Side-chain replacements in a minibinder against a bacterial HIT domain-containing protein

Our target is a bacterial HIT domain-containing protein, with this sequence: MGACKLCSELESRTSAWNQPLFESPNFVALPSLGALIEGWILLVPKRHFISFGAVPGSMLAEMNEFKGFLCSVLGQRYGTATAFEHGPIAAGRTVGCGVDHAHLHLVPLLFDLLAEVSPLLPSGVRWANAGIEECQDAYGRGQDYLYLEQPICSGWIATHDQFGSQLFRRAIATRIGVRDQYNWREYEQLPTVMATMQMVRALVSTGAADGLSGSAA

We start from this 65-residue minibinder: MKYRSKLDLEEILKEMPIEELEELLEIMKKRREDAKKAGKEQIYKSAKDMVSMTKKAIELKKAEQ

A model of the two together, with the target as the first chain:
Amino acid sequence: MGACKLCSELESRTSAWNQPLFESPNFVALPSLGALIEGWILLVPKRHFISFGAVPGSMLAEMNEFKGFLCSVLGQRYGTATAFEHGPIAAGRTVGCGVDHAHLHLVPLLFDLLAEVSPLLPSGVRWANAGIEECQDAYGRGQDYLYLEQPICSGWIATHDQFGSQLFRRAIATRIGVRDQYNWREYEQLPTVMATMQMVRALVSTGAADGLSGSAA
Amino acid sequence: MKYRSKLDLEEILKEMPIEELEELLEIMKKRREDAKKAGKEQIYKSAKDMVSMTKKAIELKKAEQ
Repeated sequence: MGACKLCSELESRTSAWNQPLFESPNFVALPSLGALIEGWILLVPKRHFISFGAVPGSMLAEMNEFKGFLCSVLGQRYGTATAFEHGPIAAGRTVGCGVDHAHLHLVPLLFDLLAEVSPLLPSGVRWANAGIEECQDAYGRGQDYLYLEQPICSGWIATHDQFGSQLFRRAIATRIGVRDQYNWREYEQLPTVMATMQMVRALVSTGAADGLSGSAA
Repeated sequence: MKYRSKLDLEEILKEMPIEELEELLEIMKKRREDAKKAGKEQIYKSAKDMVSMTKKAIELKKAEQ
């Protein structure tokens, strides 16, 4: 009966996707349940924070190094990763999609996610160039946010009082021709998730990951 | 390696119910054949490995019955 589903899953180890692909002192990388694309992984703090806007600034250097490493892993097999977050400022917000534990999506996309998601935004909402620090500012002002980086470290934020649910996922699903499969609760995509885990296993077992560094960010 | 992986995919498969393994096997066989026809070498190799590991997990579970 945990209040946080991700916290429970990280402790319970009852599902294939609860096994860390990689881990740092304060973060884990997990495969993404509902992955529409192979190579879709999550960067997740071990401690419970509602969104990355709530993550202490003291943890951001570690997060950025780990993100750079994870994107190098994805780059070996899939290509350049796009990062994004649906950023709620409190539990139960629609933008959080029922998962109120910070998770940054890292997905090797072959298209411009910023362009694909922009038509779904409420009227008058605009993107601003941003880093994670701007997510912290929005969180502190009580504004839900959408955040994305394409490429990594080239970030954009949009804020609004009431975003709809799963907007980045909806944009991706539509763009790749599977619009009706955007909802991760209805479409778990286990074979795609397993394929991502096999890629990591293959890299680790051949030692290919030994040459990767966190300095790519 | 700067970051460790604790992933053990073979152990994950070992813990799955046999019904789920049999379903996964059929899906991965189809993925393998589709990738071969499309010339998608990376996907083909990954699916081939998954088929092999899934078959092994099924055999082990049947031997335990």

The site has two main parts. The binder's N-terminal loop lies along a target strand carrying Leu21 and Phe22, while the binder's three helices gather around a target helix carrying Pro191, Met194, Met197, Gln198, Met199 and Arg201. All structures and binding changes here are a model's predictions, not experimental observations. Replacements are always in the binder, and each design is compared with the incumbent, the best so far.

We begin with E10A and L24R, which together are computed to be unfavorable. Glu10 forms a salt bridge with target Arg201, which alanine cannot make, and Leu24 rests on target Met194, a nonpolar neighbor ill suited to arginine. The model cannot place this binder reliably, so both explanations are tentative.

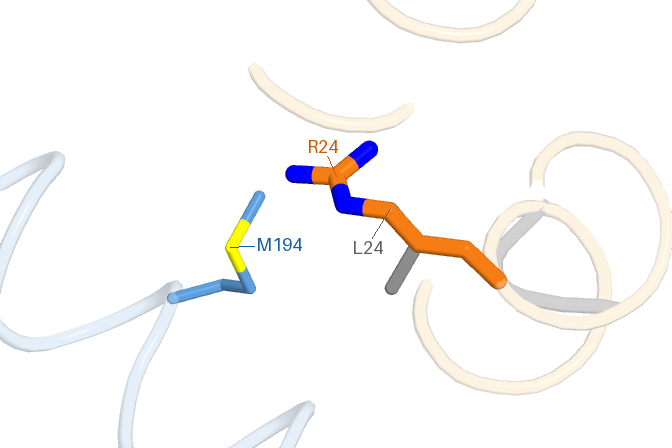
L24R is overlaid on the earlier design's pose near Met194, with the old side chain gray, the new one orange and target residues blue. Here and below, any dashes link polar atoms that lie close in one sampled model; the discussion ignores those that don't recur across predictions.

With I43F and D49N, the binder is far more likely to bind, by the model. Ile43 has no consistent contact, whereas Phe43 reaches target Glu38, Tyr78 and Met199. Position 49 only grazes target Gln198, before and after. The larger ring, meeting aromatic and methionine partners, is the likelier cause, though the replacements are not tested apart. This design becomes the incumbent.

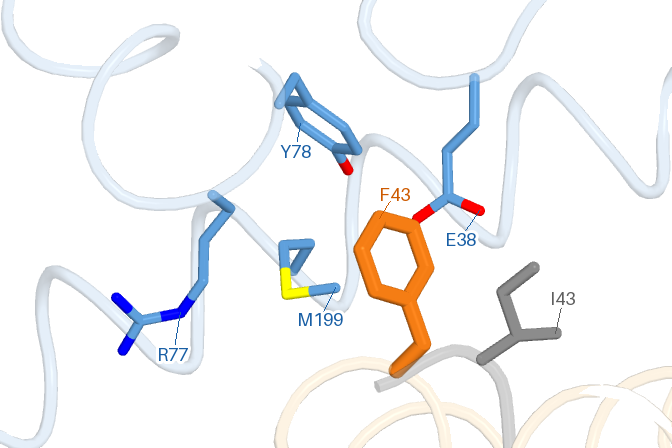
I43F is shown with target Glu38, Arg77, Tyr78 and Met199.

K2R with Y3R is predicted to destabilize the complex greatly. Lys2 pairs with target Glu65, and Arg2 loses that bridge despite keeping the charge. Tyr3 lies against target Phe22, Glu23, Ser24, Phe66 and Phe69; Arg3 retains only Phe22 and Phe69, and the binder shifts. This aromatic cluster probably prefers a ring to a flexible, charged chain.

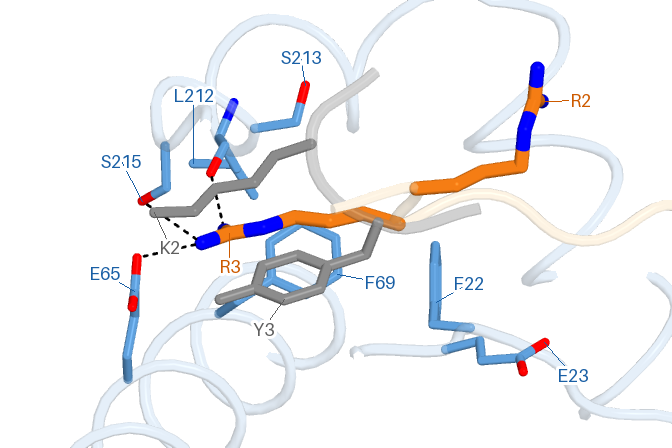
K2R and Y3R appear with target residues including Phe22, Glu23, Glu65 and Phe69.

Next, M1R and L13Y make the binder less likely to bind, by the model. Met1 covers target Phe22, but Arg1 merely brushes the target's C-terminal tail. Tyr13 keeps leucine's contact with target Met194, although binder Ile12 loses its own. Giving up nonpolar contact may explain the decline.

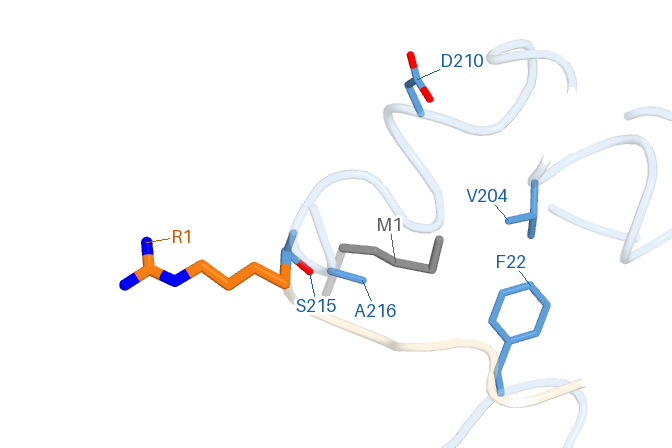
M1R is drawn with target Phe22, Val204, Asp210, Ser215 and Ala216.

The pair E10V and S46G is computed to be strongly unfavorable. Valine gives up the salt bridge to target Arg201 and finds no lasting partner. Glycine loses serine's contact with target Met199 and, being flexible, may also loosen the third helix.

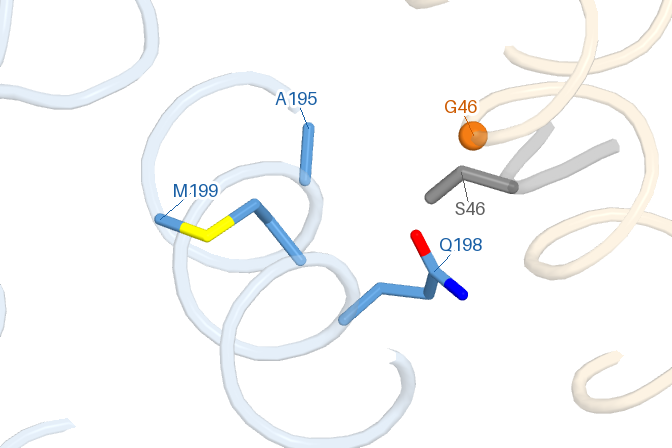
S46G is shown beside target Ala195, Gln198 and Met199.

Y3N with S46D leaves the binder far less likely to bind, by the model. Asparagine is small and polar for the aromatic cluster that Tyr3 occupies, and aspartate brings a charge where Ser46 meets target Met199. No dependable placement emerges, so we can reason only from the old contacts.

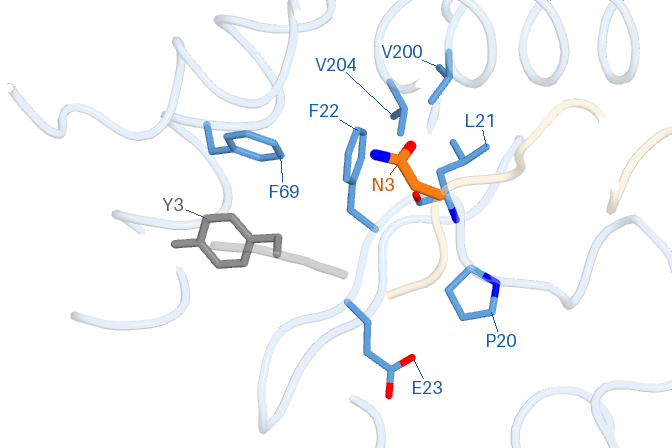
Y3N is superimposed on the earlier design's pose, near target Phe22, Glu23 and Phe69.

Now take Y3F and L9V, predicted to destabilize the complex severely. The binder moves, and Phe3 meets target Phe22 and Val204 but no longer Phe66 or Phe69. Leu9 spans target Met197, Gln198 and Arg201, while the shorter valine reaches only Arg201. Either tyrosine's hydroxyl or leucine's reach could matter.

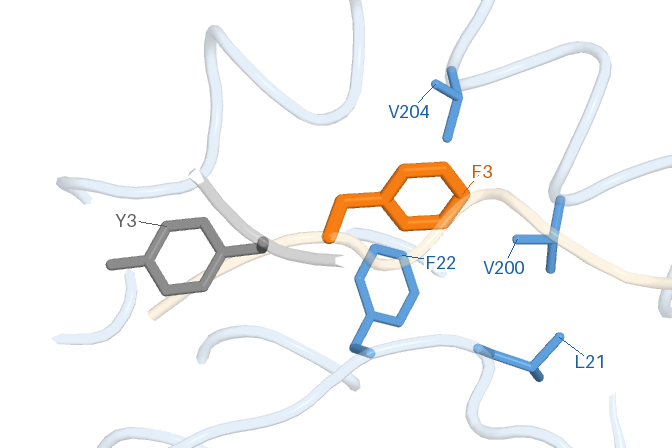
Y3F is shown with target Leu21, Phe22, Val200 and Val204, the old binder overlaid on the new pose.

For L13K and Q42E, the computed effect is very unfavorable. Lys13 still touches target Met194, but brings a charge to a nonpolar contact. Gln42 lies against target Arg77, and although glutamate might be expected to pair with that arginine, it meets target Thr206 instead. Binder Glu10 also loses its salt bridge.

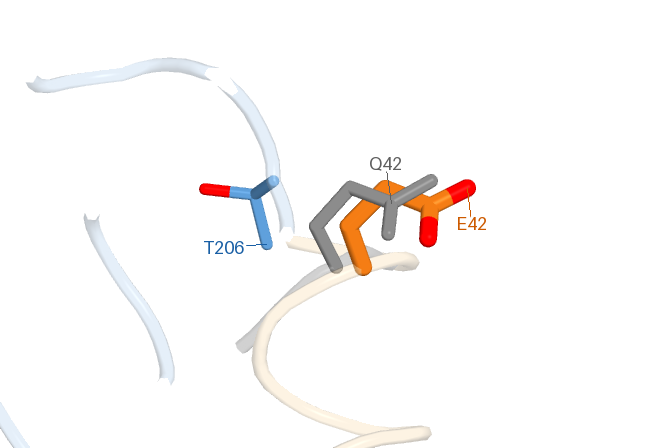
Q42E appears with target Thr206, the old binder superimposed on the new pose.

Combining Y3I and S5L makes binding much less likely, by the model. Ile3 keeps target Phe22 and Phe69 but misses the rest of tyrosine's patch. Ser5 hydrogen-bonds to the backbone of target Leu21 and touches Phe22 and Val204; leucine, with no hydroxyl, keeps only Val204. Both losses plausibly loosen the binder's loop.

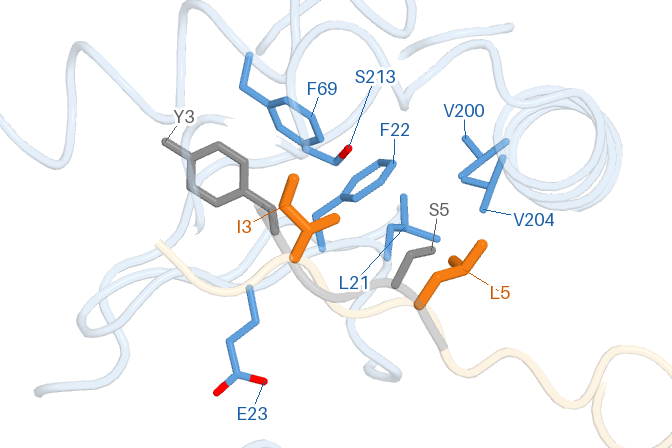
Y3I and S5L are drawn with target residues including Leu21, Phe22, Phe69 and Val204.

L9D and Q42Y are predicted to destabilize the complex substantially. Asp9 gains a salt bridge with target Arg201 but abandons Met197 and Gln198. Tyr42 leaves target Arg77 and hydrogen-bonds to target Ser205. The binder shifts, and its Tyr3 loses target Phe66 and Phe69. The new polar bonds apparently cannot repay the lost packing.

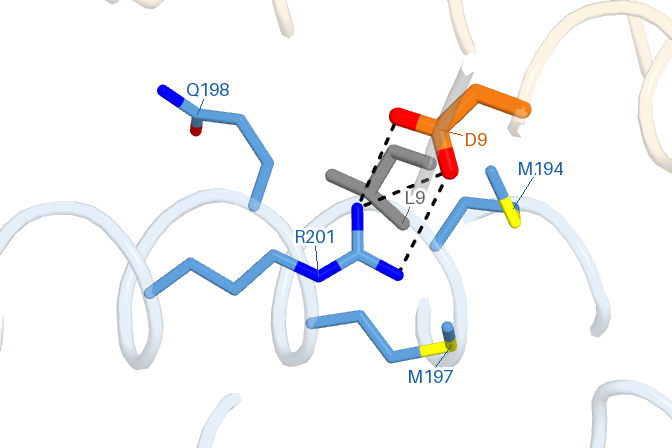
L9D is shown among target Met194, Met197, Gln198 and Arg201.

At the same positions, L9Q and Q42V are computed to be highly unfavorable. Gln9 trades leucine's partners for target Met194 alone, and Val42 trades target Arg77 for Ser205 and Thr206 as the binder moves. Since glutamine is neutral, the trouble at position 9 may go beyond charge to shape and polarity.

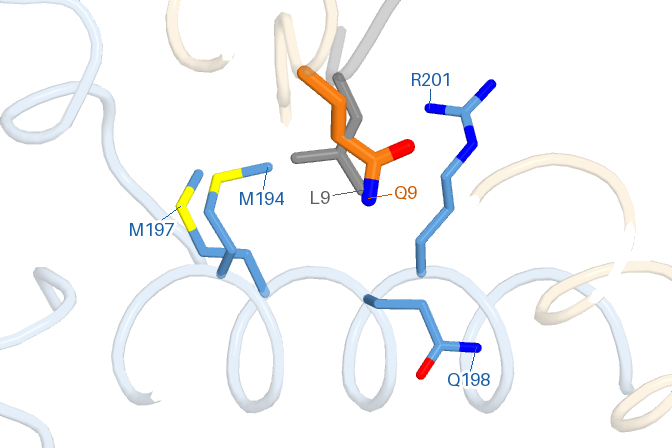
L9Q appears against target Met194, Met197, Gln198 and Arg201.

With M28I and M50G, the model finds the binder far less likely to bind. Met28 touches target Pro191 and Ala195, and Met50 touches target Met194 and Gln198. In the shifted complex, both new residues only skim Gln198. Shortening the two side chains probably removes support for the target helix.

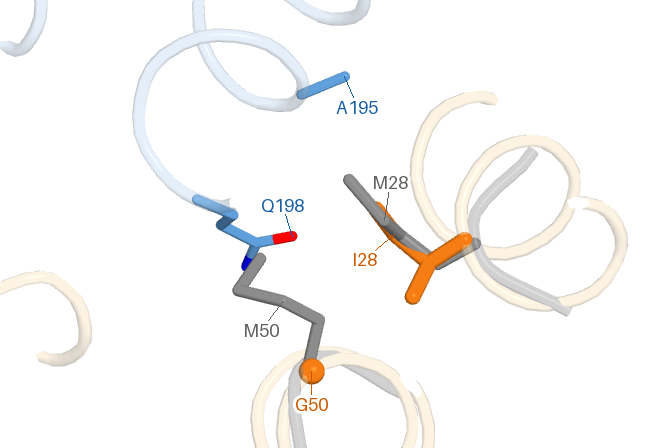
M28I and M50G are shown with target Ala195 and Gln198, the old binder overlaid on the new pose.

D8A with L24A is computed to be roughly neutral, and the incumbent stays. Position 8 hydrogen-bonds to target Gln19 through its backbone, which alanine can do equally well. Ala24, like leucine, touches target Pro191. The binder moves somewhat, but neither original side chain seems essential.

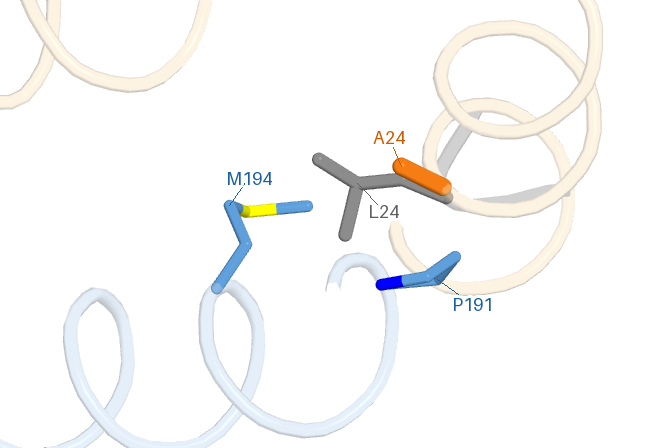
L24A is drawn with target Pro191 and Met194, the old binder superimposed on the new pose.

E20S and M50I are predicted to stabilize the complex. Position 20 has no regular target contact with either residue. Ile50 keeps methionine's partners, target Met194 and Gln198, and adds Ala195. Its branched side chain may fit this helix surface more snugly, although serine could contribute indirectly. This design takes over as the incumbent.

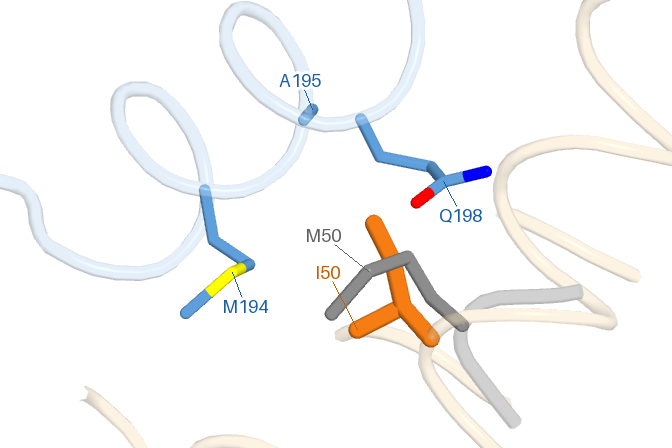
M50I is shown with target Met194, Ala195 and Gln198.

L7F and I50V make binding less likely, by the model. Phe7 has the same target partners as leucine: Gln19, Leu21, Met197, Val200 and Arg201. Val50, one carbon shorter than isoleucine, keeps target Gln198 but loses Met194 and Ala195. That suggests position 50 needs the reach, though the bulkier ring may share responsibility.

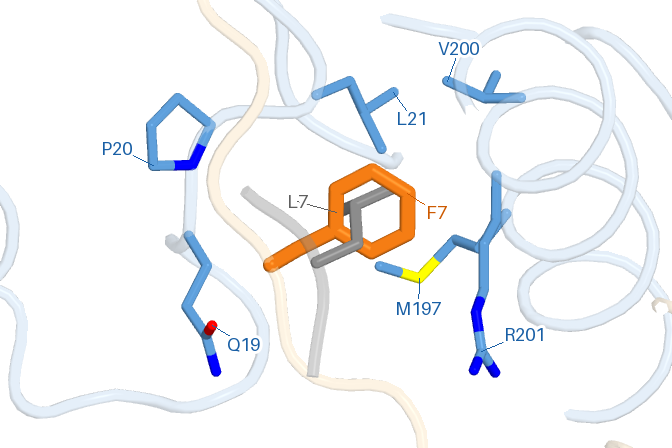
L7F appears among target Gln19, Pro20, Leu21, Met197, Val200 and Arg201.

The design with L9M and F43L is computed to be unfavorable. Methionine preserves leucine's contacts with target Met194, Met197, Gln198 and Arg201. Leu43, however, loses target Tyr78 and Met199 and scarcely reaches Glu38. As with the original isoleucine, an aliphatic side chain seems unable to stand in for the ring.

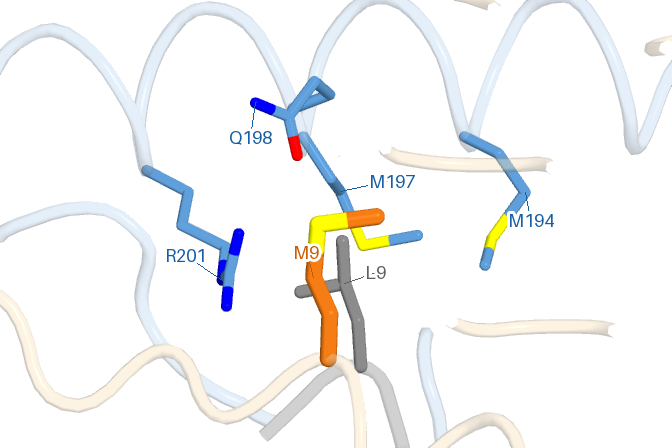
L9M is drawn with target Met194, Met197, Gln198 and Arg201.

D8E with L9V is predicted to destabilize the complex sharply. The binder settles in a different position, where Glu8 lacks the backbone hydrogen bond to target Gln19 and Val9 touches target Pro191 in place of leucine's partners. Both designs containing Val9 fare much worse than their incumbents, which casts suspicion on it without isolating it.

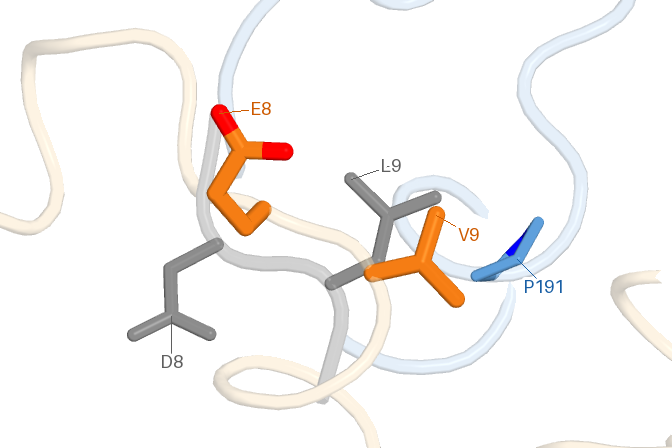
D8E and L9V are shown with target Pro191, the old binder overlaid on the new pose.

The best design overall carries I43F, D49N, E20S and M50I. By the model, it is far more likely to bind than the starting design, and its interface is predicted with confidence. Here is its sequence: MKYRSKLDLEEILKEMPIESLEELLEIMKKRREDAKKAGKEQFYKSAKNIVSMTKKAIELKKAEQ

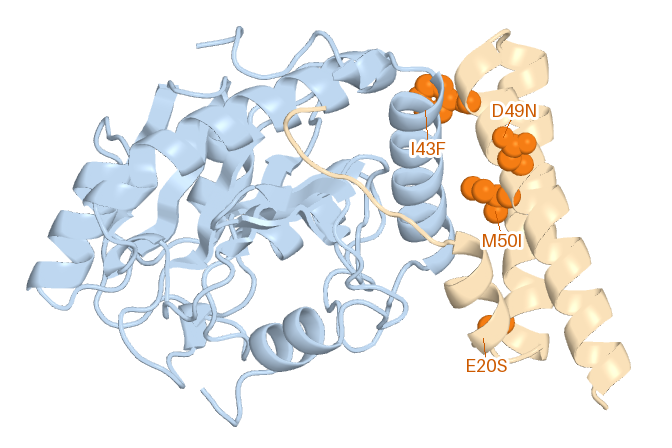
The whole final complex has the target in pale blue, the binder in pale orange and the side chains that differ from the start as orange spheres.

So what does this target want? Because replacements come in pairs, each preference is an inference. In the binder's loop, the predictions favor tyrosine at position 3 against target Phe22, Phe66 and Phe69, supported by nonpolar Met1, Lys2 pairing with target Glu65, and Ser5 hydrogen-bonding to the target strand. Along the target helix, they favor leucines at binder positions 7, 9 and 13, glutamate at 10 for target Arg201, methionine at 28, serine at 46 and isoleucine at 50. Beside target Arg77 and Tyr78, they favor the binder's neutral Gln42 and aromatic Phe43. Binder positions 8 and 24 appear to tolerate alanine.

The predictions argue against replacing Tyr3, putting short or polar residues at position 9, using glycine at 46 or 50, and bringing charges onto nonpolar patches. They favor side chains that extend nonpolar contact while leaving the binder's loop in place.